Threonylcarbamoyl-AMP synthase from Nitrosococcus oceani is an enzyme that makes a precursor for tRNA modification. The site considered here spans helices and loops, with a patch of proline and aromatic rings, a lysine and glutamate pair, and an isoleucine flanked by serines.

The target sequence: MACPNWRVRLAARIIRGGGVIAYPTEGVFGLGCDPGRKAAIERILQLKGRSISKGFILIAADFVQLQSYLLPLTASTRSRLEVTWPGPVTWLLPARGDVPPWLRGRYDTLAVRVTAHPLAACLCRTLGHALVSTSANRAGRPPAQTTLQVRRSFGSSLDYILPGITGKRAGPSEIRDGRTGQRLR

The starting binder, a 119-residue nanobody: QLQLVESGGGLVQPGGSLRLSCEASGSIFSDYLMAWYRQAPGKQRELVAWISDSGIIDYADSVKGRFTISRDNAKNTVYLQMNSLRPEDTAIYYCAAWRIQRGRFSVHWGKGTPVTVSS

Backbone model:
Amino acid sequence: MACPNWRVRLAARIIRGGGVIAYPTEGVFGLGCDPGRKAAIERILQLKGRSISKGFILIAADFVQLQSYLLPLTASTRSRLEVTWPGPVTWLLPARGDVPPWLRGRYDTLAVRVTAHPLAACLCRTLGHALVSTSANRAGRPPAQTTLQVRRSFGSSLDYILPGITGKRAGPSEIRDGRTGQRLR
Amino acid sequence: QLQLVESGGGLVQPGGSLRLSCEASGSIFSDYLMAWYRQAPGKQRELVAWISDSGIIDYADSVKGRFTISRDNAKNTVYLQMNSLRPEDTAIYYCAAWRIQRGRFSVHWGKGTPVTVSS
């Protein structure tokens, strides 16, 4: 569905150009970029002082935007995802072998979420693809929850800050193991 | 089509050193992100070291300080210098190359070179 938000259209244009942005999610602001833009991913790693071994979350507006990153899922697994999504639950699902280590880290799984946050979902719909997501914080600092906190932490190091209000969740998303269904966070 | 050939593996005593090489052919090497993986018997393949085309480097915690990755784009070669080797470093070591172009990923694997660390 069309997303009539000019700020989201601007954010999408910047991401298509290989930019790095901050945007609100269910609990905190995230840093994001196009998963297919290596230079943008490297900027996020450098901004956060983040090890490649940790990987990133991919967020999407729907599961179709995530399918190409993942191995085929069982019907049981798909049913478990569907009762949690759209929503603030991140699942660790089996990744295709060609998914690079800077997305999935040292793991055989990829952390993915179909977001319920209106602006984040709108952005993914406008782009037509998933976004890299990681909490908007410098190493050792708490994640930003407001536009002002993002600006204080990153200043001019980002190409854009999508203004908005984080959702009602306190803190980052819940994480579940796709194999077992077990909550890991 | 990119082809990767590893060399330099062998038998070495604990505390010893080996230098692995991975020579690439058949494509533009400088466009690829290069990594070393290893697989011990009965275990899953694990990431050891990674070097981007821009020179950004990272290591697994288990090898940091002992292993050094480097690349020579003029020779289409990535290296893994392995020092202070331990029996738990015994594995087949694989070179891997990734390329990304706008949501399309490709990966190429070498056939591996065995490393045995044994007293």

All structures and outcomes here are computed predictions about the interface, not measurements. Numbering runs sequentially along each chain, without an antibody scheme.

At the start, the binder's CDR2 loop meets target Lys38, Glu42, Ser51 and Ile52. CDR3 lies mainly along the target stretch from Asp98 to Leu103, and CDR1's Leu33 rests on target Lys38 and Trp102. Each round changes the best design so far, called the reference.

## Round 1: Positions 100 and 101

Our model estimates that changing isoleucine 100 to threonine and glutamine 101 to leucine, both in CDR3, boosts binding. Binder Ile100 rests against target Gly36 and Trp102, which the smaller, more polar threonine only grazes. Binder position 101 has no lasting contact before or after, so the contacts do not explain the gain. Both changes enter the reference.

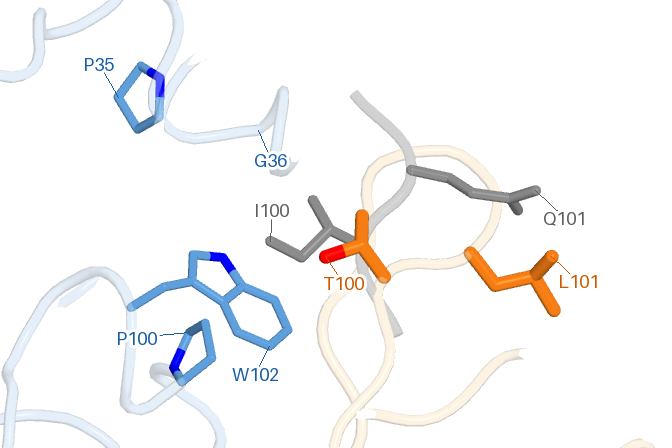
Isoleucine 100 to threonine and glutamine 101 to leucine, with old side chains in gray, new ones in orange, and target residues, including Gly36 and Trp102, in blue. Throughout, dashed lines are the polar contacts of just the one model drawn; only those that persist from model to model count as bonds in the text.

## Round 2: Positions 98 and 100

With tryptophan 98 to tyrosine and threonine 100 to phenylalanine, predicted binding shows a large loss relative to the reference. Binder Trp98 spans five target residues, Asp98 through Trp102. Tyrosine adds a hydrogen bond to target Arg104 but lets go of Asp98 and Val99, while the new phenylalanine reaches only target Gly36. Reduced ring coverage may be the cost, though the two changes cannot be separated.

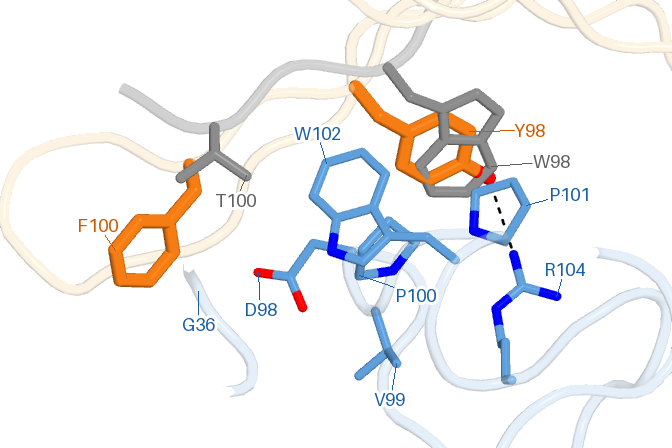
Tryptophan 98 to tyrosine and threonine 100 to phenylalanine, with target Gly36, Asp98 through Trp102, and Arg104.

## Round 3: Positions 53 and 105

Changing aspartate 53 to serine in CDR2 and phenylalanine 105 to tyrosine in CDR3 makes predicted binding much weaker. In the reference, Asp53 forms a salt bridge with target Lys38, and Phe105 nestles among target Tyr69, Asp98, Pro100 and Leu103. The pair removes a charge and adds a hydroxyl to a nonpolar ring, but the variant cannot be placed reliably, so its contacts are unknown.

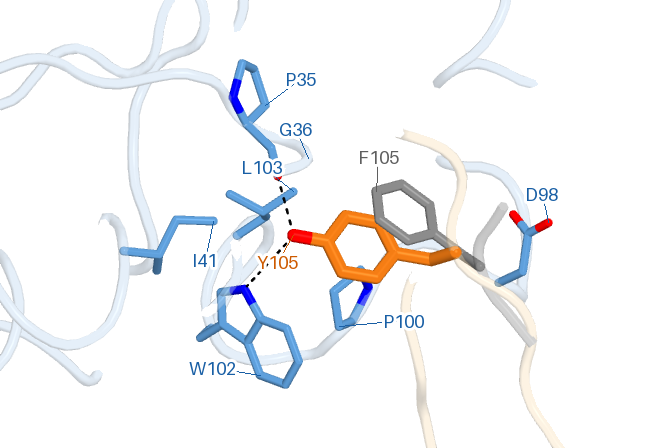
Phenylalanine 105 to tyrosine, with target Pro35, Asp98, Pro100 and Leu103.

## Round 4: Positions 98 and 100

With tryptophan 98 to histidine and threonine 100 back to isoleucine, the modelled interaction suffers badly. No dependable arrangement of the complex emerges. Histidine is smaller and more polar than tryptophan, so it plausibly covers target Pro100, Pro101 and Trp102 less well, but the isoleucine may also contribute.

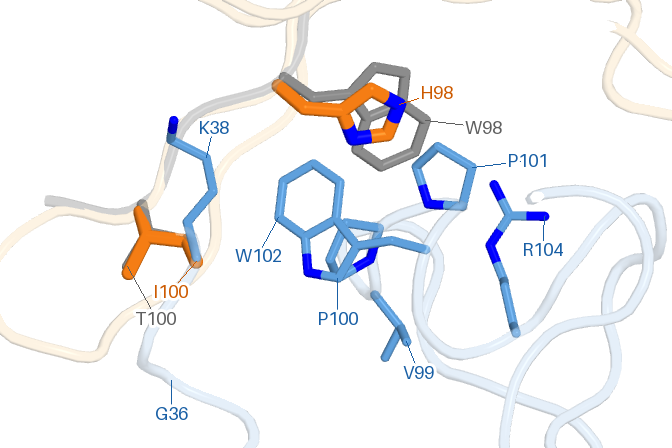
Tryptophan 98 to histidine and threonine 100 to isoleucine, with target Gly36, Pro100, Pro101 and Trp102.

## Round 5: Position 50

The model estimates that tryptophan 50 to methionine, in CDR2, improves binding. The tryptophan lies against target Ile52 and Ser53, whereas methionine keeps Ile52 and reaches target Pro101. Binder Asp58 also gains a hydrogen bond to the backbone of target Ser53. A slim, flexible hydrophobic chain may fit this space better while letting the aspartate settle. Met50 joins the reference.

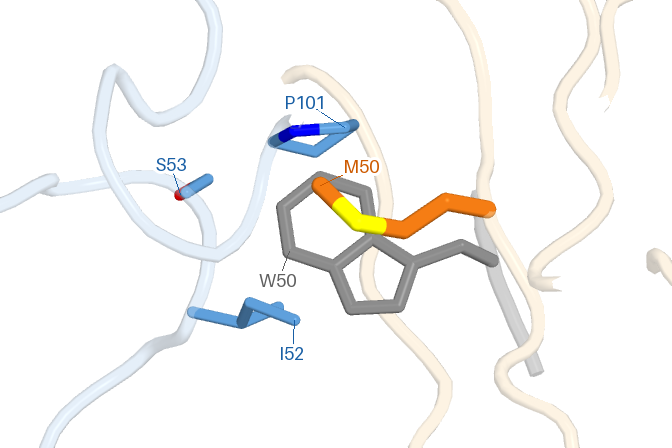
Tryptophan 50 to methionine, with target Ile52, Ser53 and Pro101.

## Round 6: Position 53

For aspartate 53 to tyrosine, predicted binding is about level with the reference. Aspartate pairs with target Lys38 but sits near the like charge of target Glu42. Tyrosine leans on both and hydrogen bonds to the target backbone at Lys38 and Ala39, while binder Asp31 picks up a salt bridge to Lys38. These trades seem to cancel, and the reference keeps Asp53.

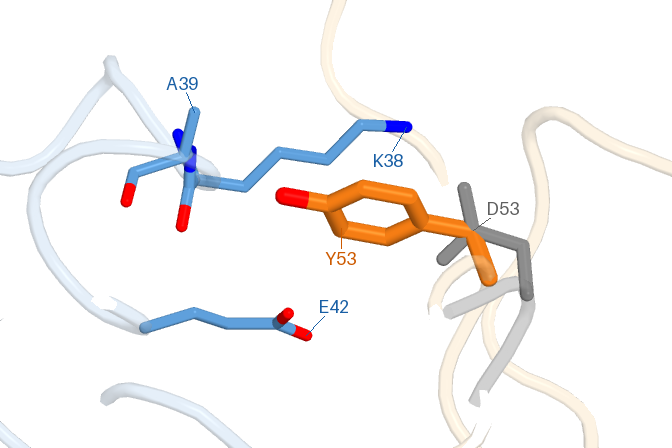
Aspartate 53 to tyrosine, with target Lys38, Ala39 and Glu42.

## Round 7: Positions 50 and 98

Changing methionine 50 back to tryptophan and tryptophan 98 to tyrosine makes computed binding far weaker. Binder position 50 loses target Pro101, and binder Asp58 loses its bond to the target backbone. The tyrosine again trades target Asp98 and Val99 for a hydrogen bond to Arg104. Undoing round 5 probably explains part of the drop, and the smaller ring may add to it.

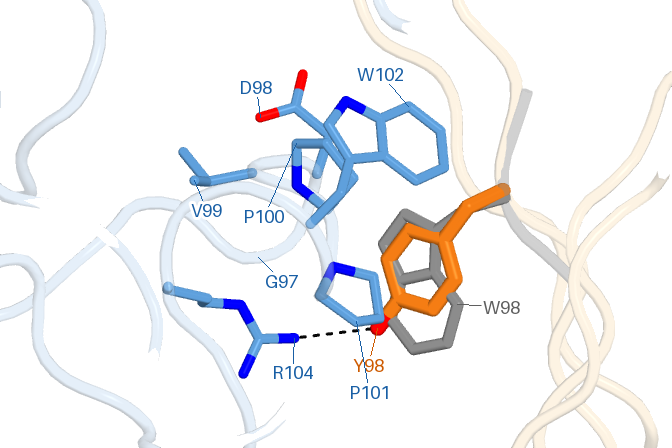
Tryptophan 98 to tyrosine, with target Gly97 through Trp102 and Arg104.

## Round 8: Positions 100 and 107

With threonine 100 to isoleucine and valine 107 to isoleucine, both in CDR3, the predicted interaction suffers greatly. Binder Ile100 regains firm contact with target Gly36 and Trp102, and Ile107 touches target Asp98 just as valine does. Nothing in these contacts accounts for the loss, a reminder that more contact need not mean a better design.

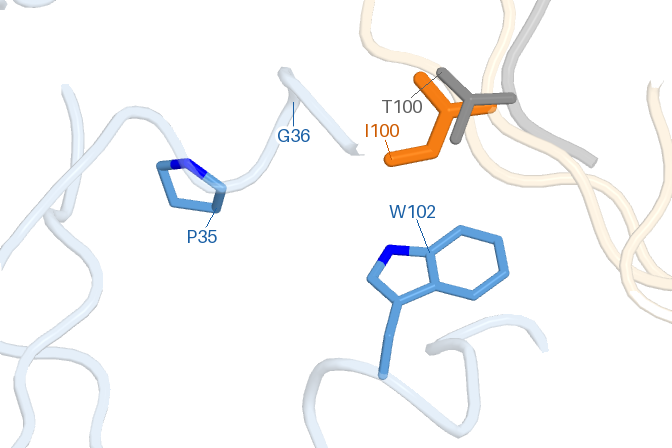
Threonine 100 to isoleucine, with target Pro35, Gly36 and Trp102.

## Round 9: Positions 58 and 105

Our model estimates that aspartate 58 to asparagine, in CDR2, together with phenylalanine 105 to tyrosine diminishes binding. The neutral asparagine keeps target Ser51 and Ile52 but loses the hydrogen bonds to Ser53. The tyrosine bonds to the backbone of target Pro35 and exchanges contact with target Tyr69 for Gly36. Either the thinner polar network or the shifted ring could be responsible.

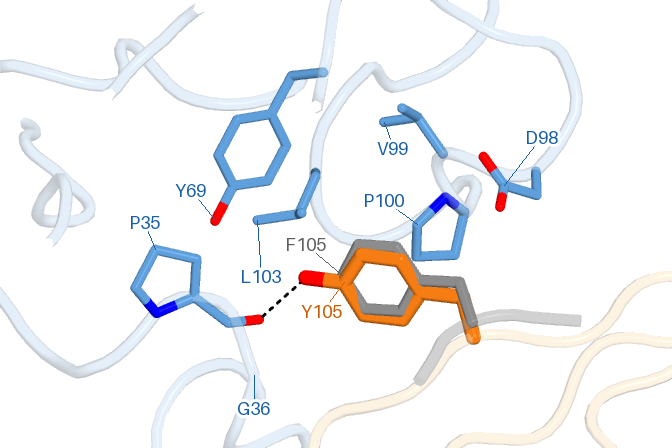
Phenylalanine 105 to tyrosine, with target Pro35, Gly36, Tyr69 and Leu103.

## Round 10: Positions 58 and 98

For aspartate 58 to glutamate with tryptophan 98 to histidine, computed binding falls far below the reference. Glutamate preserves the charge yet loses target Ser53, suggesting that length matters here. Histidine holds only target Pro101 and Trp102, and binder Ser54 and Ile56 both part from target Glu42. The damage appears to be spread across both loops.

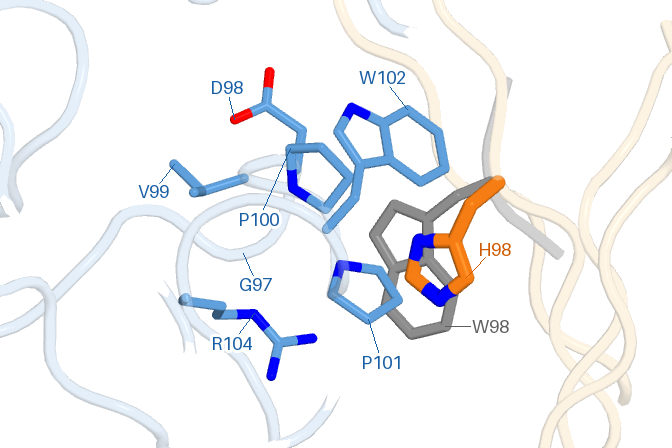
Tryptophan 98 to histidine, with target Gly97 through Trp102 and Arg104.

## Round 11: Positions 98 and 100

Tryptophan 98 to tyrosine and threonine 100 to phenylalanine, now alongside Met50, make predicted binding weaker. This time the tyrosine retains target Val99 while bonding to Arg104, though it still misses Asp98. The phenylalanine again meets only target Gly36. The fuller coverage may be why the loss is milder than in round 2, although the references differ.

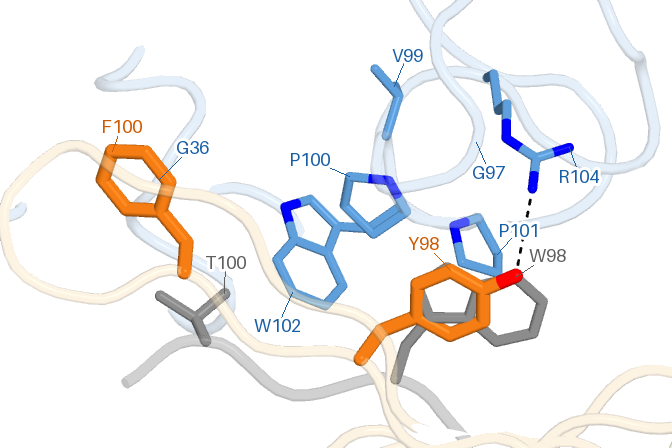
Tryptophan 98 to tyrosine and threonine 100 to phenylalanine, with target Gly36, Val99 through Trp102, and Arg104.

## Round 12: Positions 53 and 103

With aspartate 53 to glutamate and glycine 103 to arginine, the modelled interaction benefits slightly. Glutamate keeps the salt bridge to target Lys38 and lays its longer chain against it, while still sitting near target Glu42. In CDR3, where glycine has no stable contact, arginine forms a salt bridge with target Asp34 and rests on target His129. Either could supply the small gain, and both enter the reference.

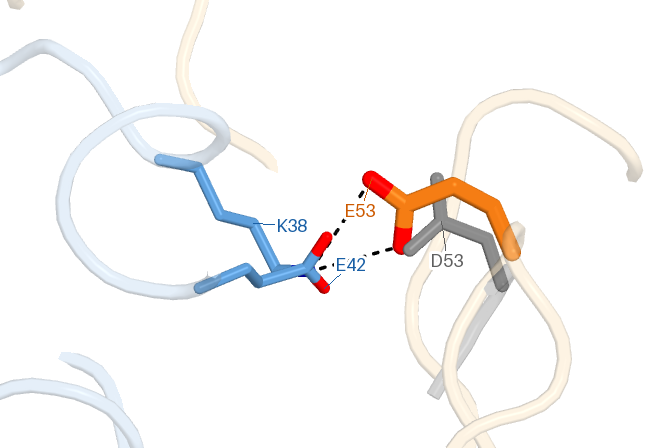
Aspartate 53 to glutamate, with target Lys38 and Glu42.

## Round 13: Position 98

The model estimates that tryptophan 98 to valine sharply reduces binding. In the reference, the tryptophan covers target Asp98, Pro100, Pro101 and Trp102, while the valine variant has no trustworthy placement. This lone change ties the loss to binder position 98, probably because a short branched chain cannot replace a broad aromatic face against the target's rings.

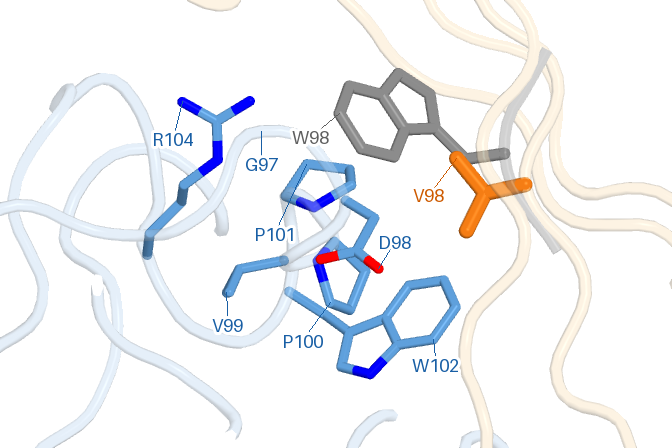
Tryptophan 98 to valine, with target Gly97 through Trp102 and Arg104.

## Round 14: Positions 50 and 98

Repeating methionine 50 to tryptophan and tryptophan 98 to tyrosine on the updated reference gives a large loss in predicted binding. Binder position 50 again gives up target Pro101, and the tyrosine gives up target Asp98. Its hydrogen bond to target Arg104 and a new salt bridge from binder Asp61 to target Arg106 apparently fail to compensate.

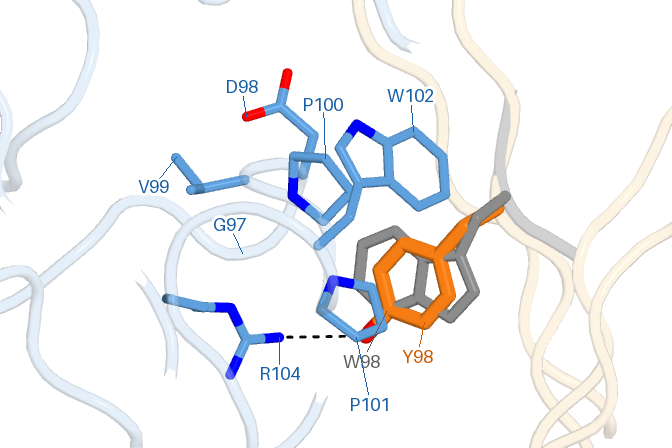
Tryptophan 98 to tyrosine, with target Asp98, Pro100, Pro101, Trp102 and Arg104.

## Round 15: Position 105

Phenylalanine 105 to valine makes computed binding far weaker. The ring touches target Tyr69, Asp98, Pro100 and Leu103, but valine reaches only Pro100. Binder Met50 also slips off target Pro101. Since both side chains are nonpolar, this single change suggests that the pocket needs size and reach as well as hydrophobicity.

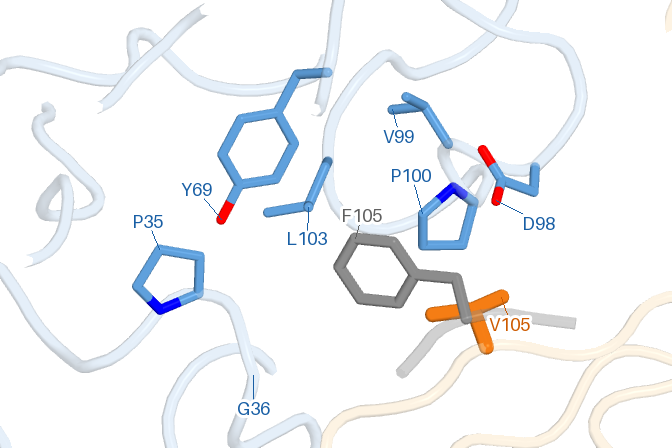
Phenylalanine 105 to valine, with target Tyr69, Asp98, Pro100 and Leu103.

## Round 16: Positions 100 and 107

With threonine 100 to tyrosine and valine 107 to serine, the predicted interaction suffers heavily. Despite its bulk, tyrosine meets only target Gly36, as threonine does in this reference. Serine replaces valine's nonpolar contact with hydrogen bonds to target Asp98 and the Gly97 backbone, and binder Arg103 leaves target His129. The new bonds may not repay the cost of shedding water, though neither change is tested alone.

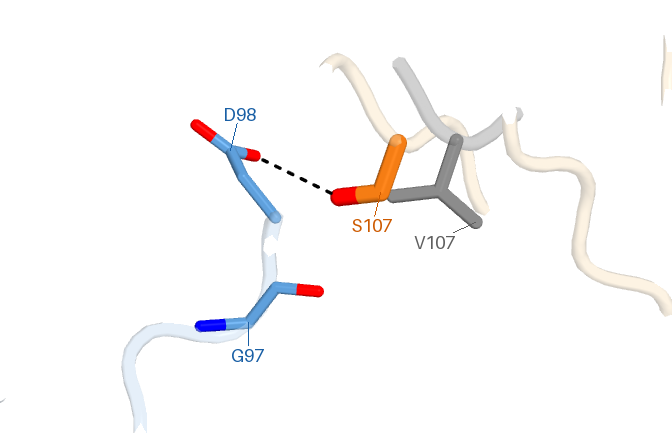
Valine 107 to serine, with target Gly97 and Asp98.

## Round 17: Positions 53 and 105

Our model estimates that glutamate 53 to glutamine with phenylalanine 105 to tyrosine greatly diminishes binding. Glutamine reduces the salt bridge with target Lys38 to a hydrogen bond, and binder Leu33 loses that lysine. Tyrosine keeps the ring's partners and bonds to the backbone of target Pro35. The missing charge may matter, as may a hydroxyl in a largely nonpolar pocket.

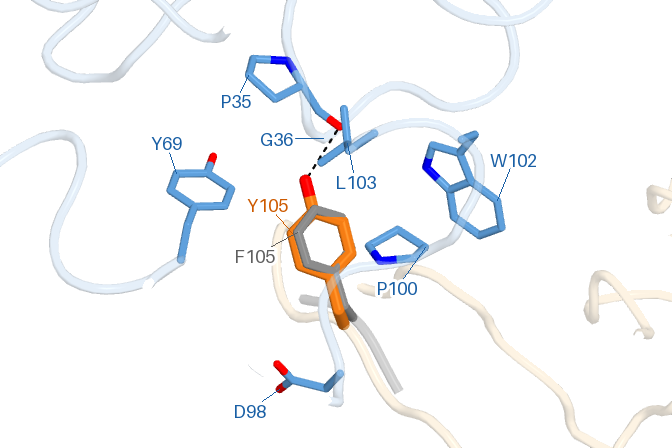
Phenylalanine 105 to tyrosine, with target Pro35, Tyr69, Asp98, Pro100 and Leu103.

## What this target wants

The best design is the reference from round 12, predicted to bind far better than the start. It carries tryptophan 50 to methionine, aspartate 53 to glutamate, isoleucine 100 to threonine, glutamine 101 to leucine and glycine 103 to arginine.

Its sequence: QLQLVESGGGLVQPGGSLRLSCEASGSIFSDYLMAWYRQAPGKQRELVAMISESGIIDYADSVKGRFTISRDNAKNTVYLQMNSLRPEDTAIYYCAAWRTLRRRFSVHWGKGTPVTVSS

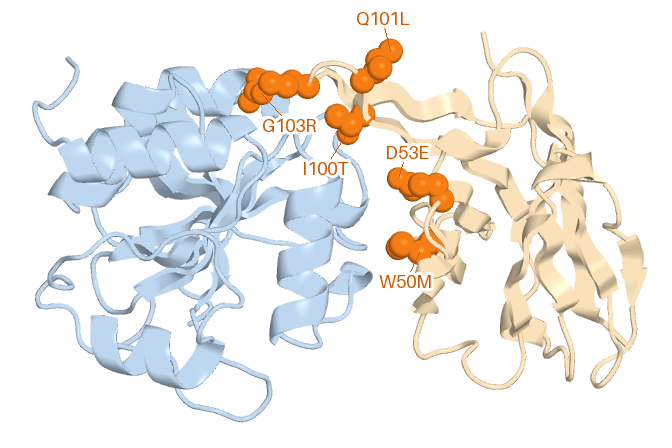
The whole final complex, with the target in pale blue, the binder in pale orange, and side chains that differ from the start as orange spheres.

The predictions favor two aromatic anchors in CDR3: Trp98 across target Pro100, Pro101 and Trp102, and Phe105 against target Tyr69, Pro100 and Leu103. In CDR2, they favor flexible Met50 between target Ile52 and Pro101. Single changes support all three choices.

Around that core, the evidence comes mostly from paired changes. The favored binder has short, acidic Asp58 at target Ser51 and Ser53, compact Thr100 and Val107, and positive Arg103 facing target Asp34. Binder position 53 suits an acid paired with target Lys38, though tyrosine does about as well as aspartate.

The predictions argue against shrinking either anchor or restoring tryptophan at binder position 50. More tentatively, they disfavor tyrosine at 105 and bulky side chains at 100, since every paired change introducing one loses ground. Above all, they discourage giving up broad, close packing for an extra hydrogen bond.